Design review of a minibinder against ribosomal protein bL9

The target was bL9, a protein of the large ribosomal subunit, from Desulfovibrionaceae.

Target sequence, which may cover only one domain: MQIILRADVDTLGRLGEIITVKAGYGRNFLIPQGLAMLATESNKRVFANERKKLQAQRDHLKAAADTLAAKINAAVVAVEVRVGEGDRLYGSVTSADICAALAKIIGEEVDRKLLLLDAPIKALGKYEVAFKLHPDVTATCVVKVYRQGGSAADLDVAEEAAPEAEAPAEAAPEVAPEAAVE

The site lay mainly along a target helix, from Lys52 to Ala74, with a face rich in alanine and dotted with charges such as Asp59, Asp66 and Lys71. Ala75, Ile105, Ile106 and Glu108 lay nearby. The binder was a 71-residue, three-helix protein that met the site with its first two helices.

Starting design: SSNERRFLNYIRKFAKVLEKMAEYGASKEEFKIFLNRVKEALYFFAKRFGLSDKRIDRLFKKFEKELEKLQ

Modelled complex:
């Protein structure tokens, strides 16, 4: 069946695209949830009249994800863990642990299904963890895993010692960024 | 610095969205709610990357002044 998308739908298409889907998927999922409408001539006319409003709603949803991304990009999550002999973790830091700690810092909940973590963190250290908040919005936060009774600041030697881009500069030997300041 | 540049890019991005909301007739309540979310996010960003309070305050004052013109 042919449908008109009423929203950006990951893997299917963007707002206003006319696509063909299996009838069961369109009739029993997309249309009832307001994500699509049948591509009839009447509905094409209705969509043309609503397009501006739907585009504004789409832009607002992406912008809401961008505000969350800005908070996550600036967030530093410190997780205190128990260690045994030789600084081995007794357990691991899971997606749930990271999201719970993040929520306390940014003041809003983040669905752990949005967190891109292949395996629980099992070692002390400083990590960058990614979130896919929206098809077009990805964010990263810094996760510091430190020993109980220690300090997360022990992991920040690079930031405290040399705020001028020592580590990032080595990872990005292209020096042109300085010339891009206008 | 690259951190300051990232902050300015966020400012520009959010300013464009707020301008579009004003043009397309978002309600005053919707506009204020989103504006507060933007301010909160920028404050978190600025605090993390060490921008001065004076610069943050100046940027927000300038931003609000422009938004009053759109309302």
């Amino acid at each position: 069946m042919q449908i008109i998308l009423r929203a950006d739908v990951d893997t299917l298409g963007r707002l206003g695209e006319i696509i063909t889907v299996k009838a069961g998927y369109g009739r029993n999922f997309l249309i009832p949830q307001g994500l699509a409408m049948l591509a009839t001539e009447s509905n094409k006319r209705v969509f043309a009249n609503e397009r501006k409003k739907l585009q504004a709603q789409r832009d607002h949803l992406k912008a809401a994800a961008d505000t969350l991304a800005a908070k996550i990009n600036a967030a530093v999550v410190a997780v205190e863990v128990r260690v045994g002999e030789g600084d081995r973790l007794y357990g691991s830091v899971t997606s749930a642990d990271i999201c719970a700690a993040l929520a306390k810092i940014i003041g809003e909940e983040v669905d752990r299904k949005l967190l891109l973590l292949d395996a629980p963190i099992k070692a002390l250290g400083k990590y960058e963890v990614a979130f896919k908040l929206h098809p077009d919005v990805t964010a990263t936060c810094v996760v510091k895993v430190y020993r109980q009774g220690g300090s997360a600041a022990d992991l920040d030697v690079a930031e405290e010692a040399a705020p001028e881009a020592e580590a990032p500069a080595e990872a990005a030997p292209e020096v042109a960024p300085e010339a891009a300041v206008e | 610095s690259s951190n300051e540049r990232r902050f300015l890019n966020y400012i520009r991005k959010f300013a464009k969205v707020l301008e579009k909301m004003a043009e397309y007739g978002a309600s005053k309540e919707e506009f204020k709610i989103f504006l507060n979310r933007v301010k909160e996010a920028l404050y978190f960003f600025a605090k993390r990357f060490g921008l001065s309070d004076k610069r943050i305050d100046r940027l927000f004052k300038k931003f609000e002044k422009e938004l009053e013109k759109l309302q």

Every structure and every effect on binding described here was computed with a structure prediction model, and none was measured. In each trial a script made one swap in the parent, meaning the best design up to that point.

Trial 1. Phenylalanine in place of Tyr10, in the binder's first helix, gave a poorer predicted binder, and the starting design remained the parent. The tyrosine had rested against the target's Ala70, whereas the variant could not be placed with confidence. Since the swap removed only a hydroxyl, that polar group may have mattered, although the contact with alanine did not show why.

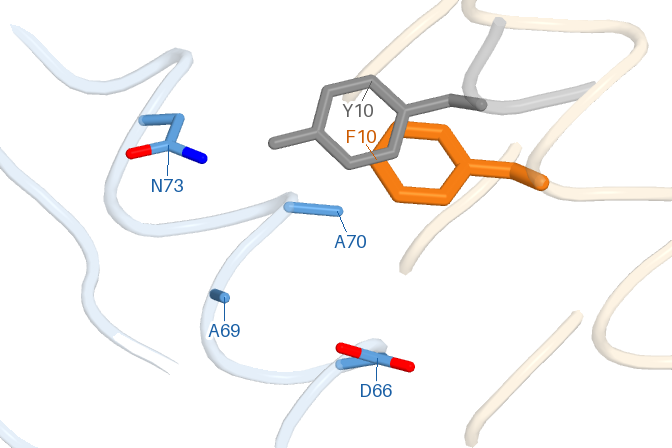
Phenylalanine in place of Tyr10 near the target's Asp66, Ala69, Ala70 and Asn73, with the old side chain gray, the new one orange and target residues blue. Here and below, any dashes link polar atoms that lie close in one sampled model; a bond that most other predictions lack is treated as absent in the text.

Trial 2. Glutamate in place of Lys20, also in the first helix, was predicted to improve binding and was carried forward. The lysine had only grazed the target's Asp59, and the glutamate sat close to that same acidic residue. Like charges normally repel, so the contacts did not explain the gain.

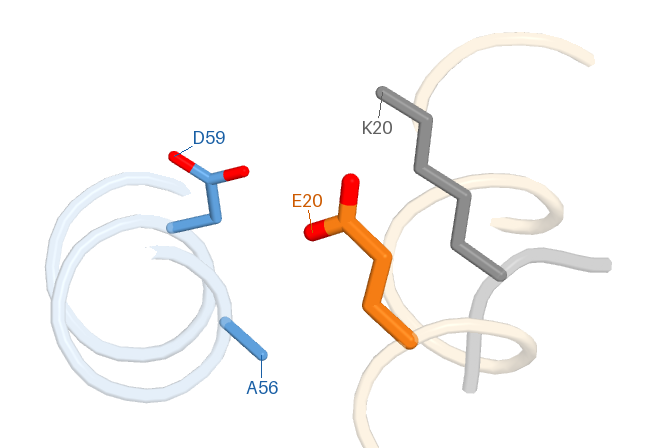
Glutamate in place of Lys20, with the target's Ala56 and Asp59.

Trial 3. Methionine in place of Phe44, in the second helix, was predicted to impair binding and was dropped. The ring had lain against the target's Lys71, Ala74, Ile105 and Ile106. Methionine reached Ala75 but lost Ile105, and the binder shifted: its Arg37 gained a hydrogen bond to the backbone of target Ala64, and its Arg48 met target Val76. A flexible chain probably covered this largely nonpolar patch less well than a broad, flat ring.

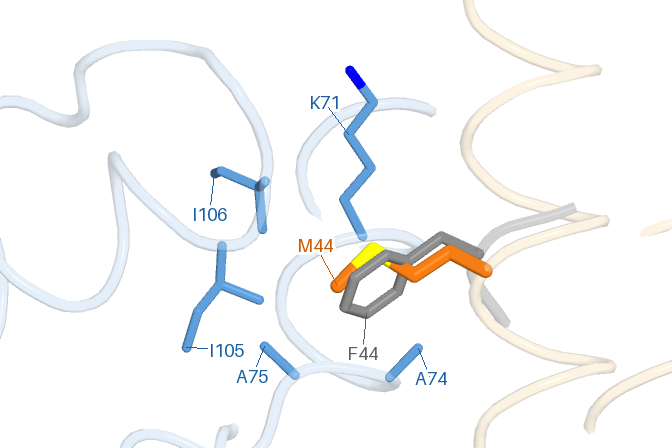
Methionine in place of Phe44, with the target's Lys71, Ala74, Ala75, Ile105 and Ile106.

Trial 4. With tyrosine in place of Glu40, in the second helix, the design was a far poorer predicted binder, so the parent stood. The glutamate had lain against the target's Lys71 and formed a salt bridge with it. No reliable arrangement emerged for the variant. Losing the charge pair was a plausible cause, though the ring's bulk may also have contributed.

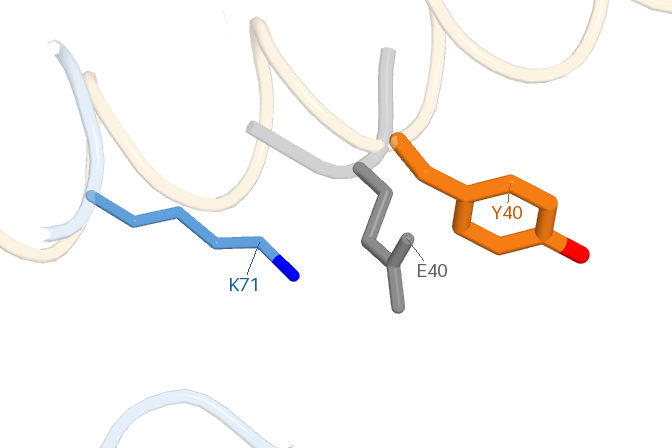
Tyrosine in place of Glu40, with the target's Lys71.

Trial 5. Asparagine in place of Arg48, late in the second helix, made a better predicted binder, which became the parent. Arginine had touched the target's Ala74 and hydrogen-bonded to its backbone, while asparagine kept only the touch. Nearby, the binder's Phe44 gained contact with target Ala75 and its Phe45 lost contact with Ala74. The shorter side chain may have let Phe44 settle further onto its patch, and the hydrogen bond appeared dispensable.

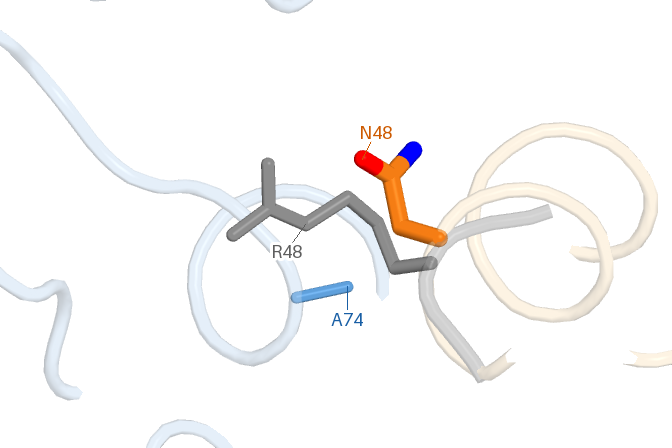
Asparagine in place of Arg48, with the target's Ala74.

Trial 6. Isoleucine in place of Lys13, in the first helix, was predicted to impair binding severely and was discarded. The lysine had formed a salt bridge with the target's Asp66, while also lying near the like-charged Lys62. The variant's position on the target was uncertain. Isoleucine cannot pair with an aspartate, so this particular parent may have depended on the bridge.

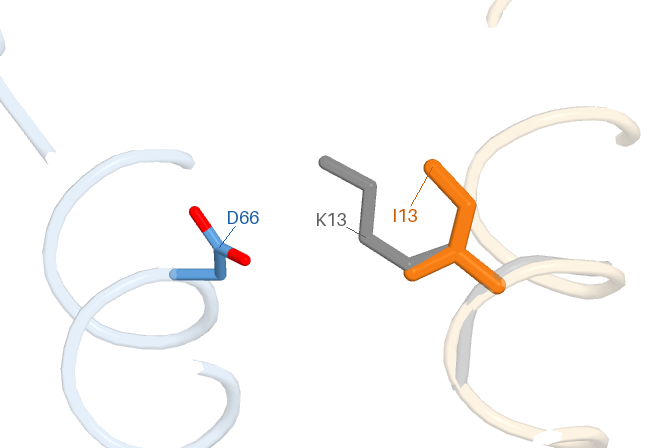
Isoleucine in place of Lys13, with the target's Asp66.

Trial 7. Glutamate in place of Arg37, in the second helix, produced a much poorer predicted binder and was not kept. Arginine had supplied a hydrogen bond to the target's Thr67 and a salt bridge to its Glu108. After the swap, the model found no dependable way to dock the binder. The charge reversal presumably turned attraction to Glu108 into repulsion, besides removing a long hydrogen-bond donor.

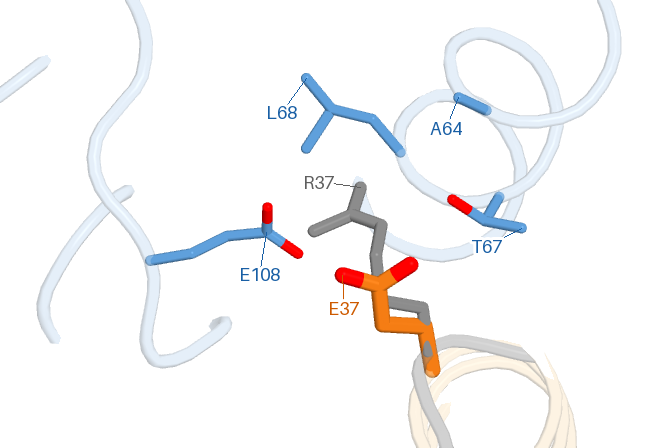
Glutamate in place of Arg37, with the target's Ala64, Thr67, Leu68 and Glu108.

Trial 8. Arginine in place of Lys13 left predicted binding about the same, and the parent kept its lysine. Arginine preserved the salt bridge to the target's Asp66, no longer lay close to Lys62, and touched Ala171 near the target's C-terminus. Either basic side chain seemed able to serve Asp66, and the extra contact brought no evident benefit.

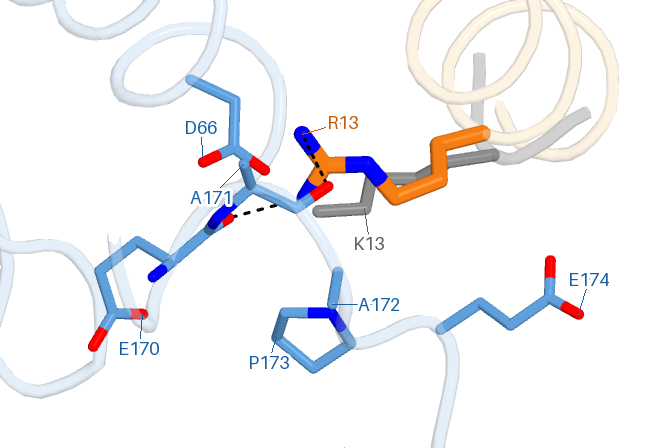
Arginine in place of Lys13, with the target's Asp66 and the stretch from Glu170 to Glu174.

Trial 9. Lysine in place of Ile33, in the second helix, was predicted to improve binding, and the swap was retained. Neither side chain made a lasting contact with the target. One turn along, the binder's Arg37 now lay against target Thr67, but it also came near the like-charged Lys71. Any benefit was probably indirect, perhaps through the positioning of Arg37, and the contacts did not settle the matter.

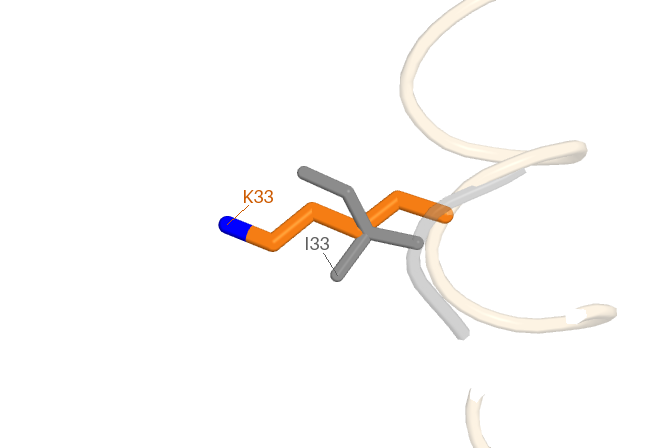
Lysine in place of Ile33, with no target residue near enough to draw.

Trial 10. Threonine in place of Asp53, in the third helix, yielded a better predicted binder and a new parent. Neither residue engaged the target consistently, yet the binder moved. Its Arg37 gained a hydrogen bond to the backbone of target Ala64 and drew away from Lys71, while its Phe34 lost contact with Ala64 and its Ala41 with Lys71. The new surroundings of Arg37 may have helped, but the same hydrogen bond had accompanied a poorer prediction in trial 3, so it was no guarantee.

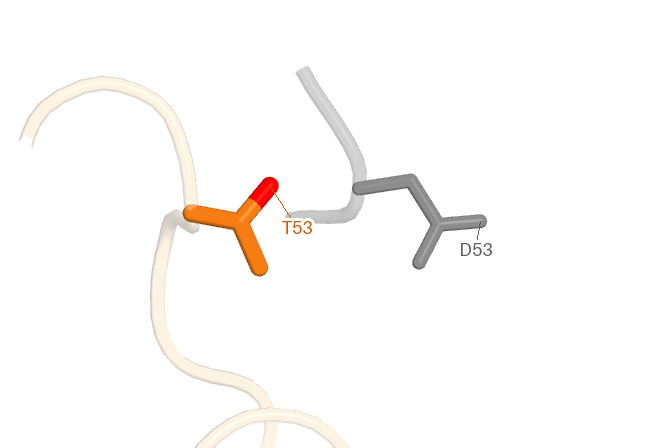
Threonine in place of Asp53, with no target residue near enough to draw.

Trial 11. Lysine in place of Arg12, in the first helix, made little difference to predicted binding and was not adopted. Neither residue held a contact with the target, and the swap conserved the positive charge, which fitted the neutral result.

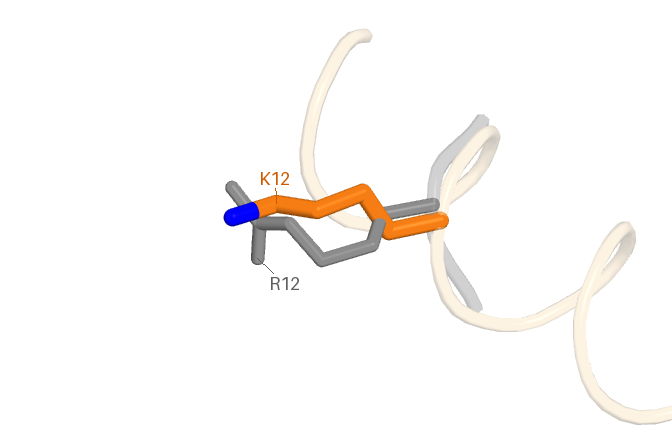
Lysine in place of Arg12, with no target residue near enough to draw.

Trial 12. Isoleucine in place of Lys13, now in a parent carrying Lys33 and Thr53, left predicted binding essentially unchanged, and the lysine stayed. The salt bridge and close contact with the target's Asp66 gave way to a glancing touch, and the binder's Glu40 no longer sat near the like-charged Glu108 of the target. The contrast with trial 6 suggested that the intervening swaps had made the interface less reliant on this bridge, though neither could be credited alone.

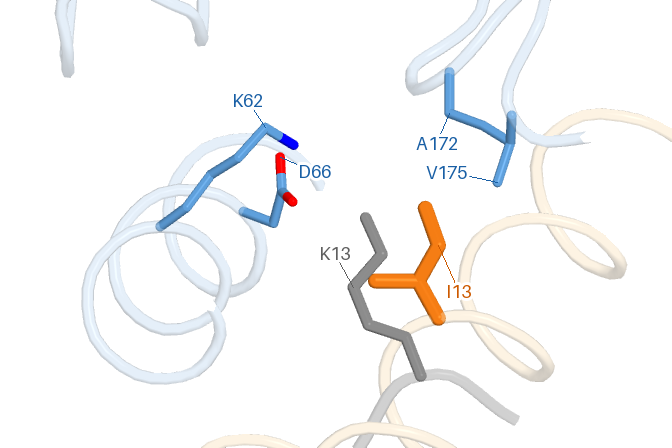
Isoleucine in place of Lys13, with the target's Lys62, Asp66, Ala172 and Val175.

Trial 13. Asparagine in place of Phe14, in the first helix, was predicted to impair binding greatly, and the parent was kept. The ring had covered the target's Ala63, Asp66 and Thr67 in the middle of the site, and the variant had no trustworthy placement. A small, polar amide probably could not replace that broad nonpolar surface against the target helix.

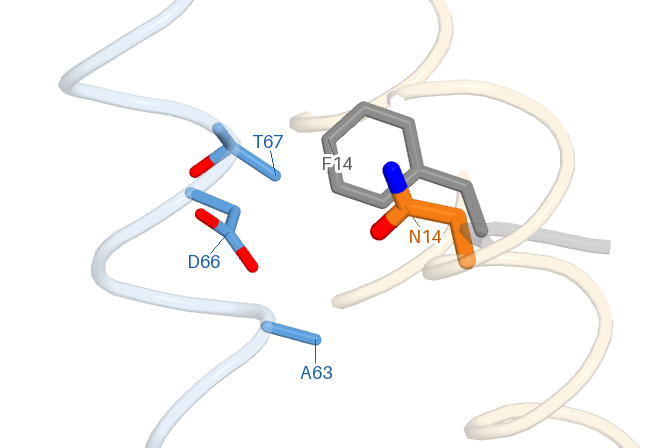
Asparagine in place of Phe14, with the target's Ala63, Asp66 and Thr67.

Trial 14. Leucine in place of Phe7, early in the first helix, gave neither a better nor a poorer predicted binder and was set aside. Neither side chain touched the target consistently, so a smaller hydrophobic residue apparently served as well here.

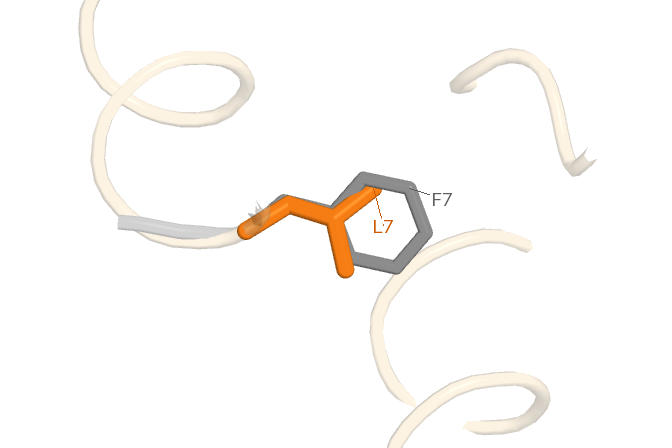
Leucine in place of Phe7, with no target residue near enough to draw.

Trial 15. With leucine in place of Glu66, in the binder's third helix, predicted binding stayed about level, and the parent was unchanged. The position had no regular contact with the target before or after. The binder nevertheless shifted, and its Arg37 lost the hydrogen bond to the backbone of target Ala64, another sign that this bond was not decisive.

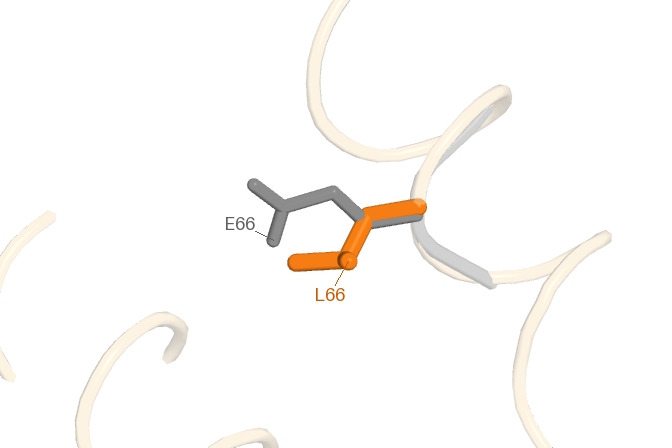
Leucine in place of the binder's Glu66, with no target residue near enough to draw.

Trial 16. Leucine in place of Phe44 made a far poorer predicted binder and was dropped. In this parent the ring spanned the target's Lys71, Ala74, Ala75, Ile105 and Ile106, whereas the variant could not be docked reliably. As with methionine, hydrophobicity alone seemed insufficient without the ring's size and shape.

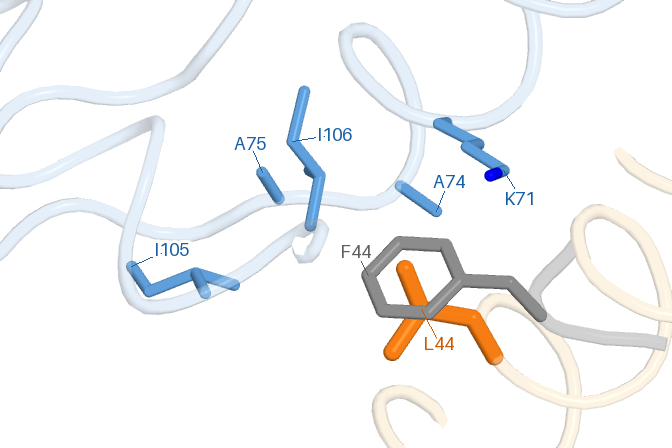
Leucine in place of Phe44, with the target's Lys71, Ala74, Ala75, Ile105 and Ile106.

Trial 17. Valine in place of Phe44 was predicted to impair binding sharply, and phenylalanine stayed. The model could not settle where this variant sat. Valine is short and less suited to helices, and it probably could not bridge from the target's Ala74 to Ile105 and Ile106 as the ring had.

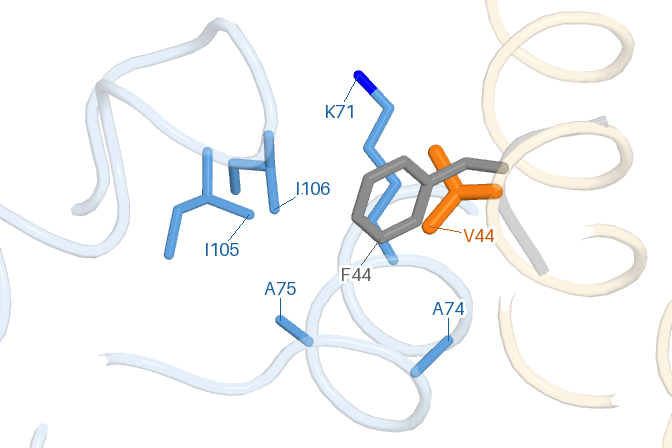
Valine in place of Phe44, with the target's Lys71, Ala74, Ala75, Ile105 and Ile106.

Trial 18. Aspartate in place of Phe44 gave a much poorer predicted binder and was not carried forward. The ring's contacts gave way to an uncertain placement. Although the target's Lys71 offered a possible charge partner, a short carboxylate was probably a bad match for the surrounding alanines and isoleucines.

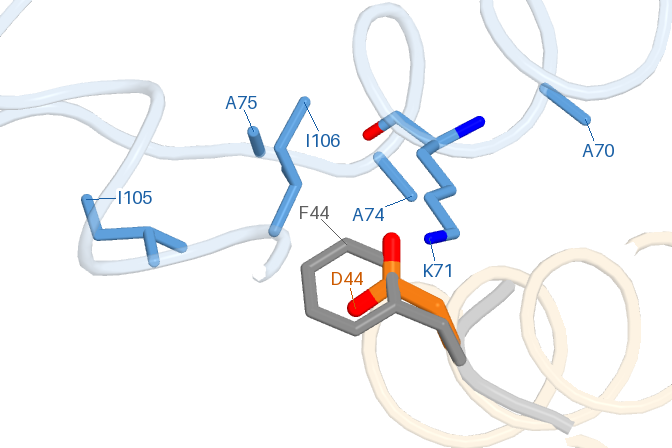
Aspartate in place of Phe44, with the target's Ala70, Lys71, Ala74, Ala75, Ile105 and Ile106.

The best design overall was the one made in trial 10, which carried Glu20, Lys33, Asn48 and Thr53. It was a far better predicted binder than the starting design, and its interface was modelled with confidence.

Final design: SSNERRFLNYIRKFAKVLEEMAEYGASKEEFKKFLNRVKEALYFFAKNFGLSTKRIDRLFKKFEKELEKLQ

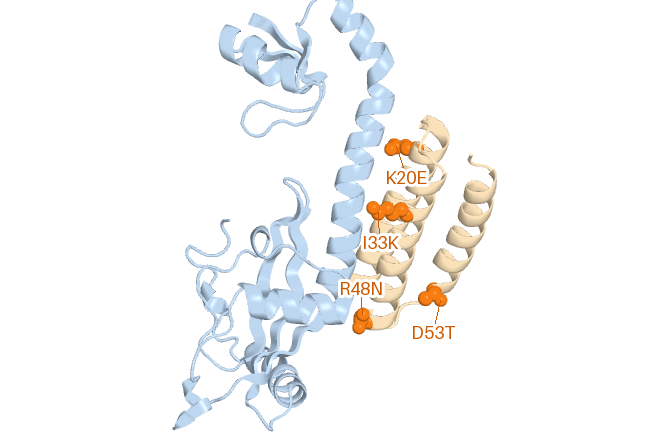
The whole final complex, with the target pale blue, the binder pale orange and the side chains that differ from the start as orange spheres.

Against this target, the predictions favored aromatic rings laid along the alanine-rich helix. The clearest case was the binder's Phe44, on the patch around target Ala74, Ile105 and Ile106, where all four replacements fared worse. Phe14 was favored over target Ala63 and Thr67, and Tyr10 over Ala70, with a hydrogen bond to Asn73 in the final model that suggested a role for its hydroxyl. The binder's Val17, Met21, Tyr24, Phe34, Phe45 and Phe49 extended this surface but were never varied.

The predictions also favored complementary charges on the binder's second helix: a basic Arg37 facing target Glu108 and Thr67, and an acidic Glu40 facing Lys71. A basic residue at binder position 13, opposite Asp66, was the safer choice, although its importance depended on the parent. Asparagine was preferred to arginine at position 48, while the predicted gains from Glu20, Lys33 and Thr53 lacked a direct explanation and may not transfer to other designs. The changes to avoid, on these predictions, were smaller or polar replacements for Phe14 and Phe44, loss of the Tyr10 hydroxyl, an acid at position 37 and a bulky neutral residue at position 40.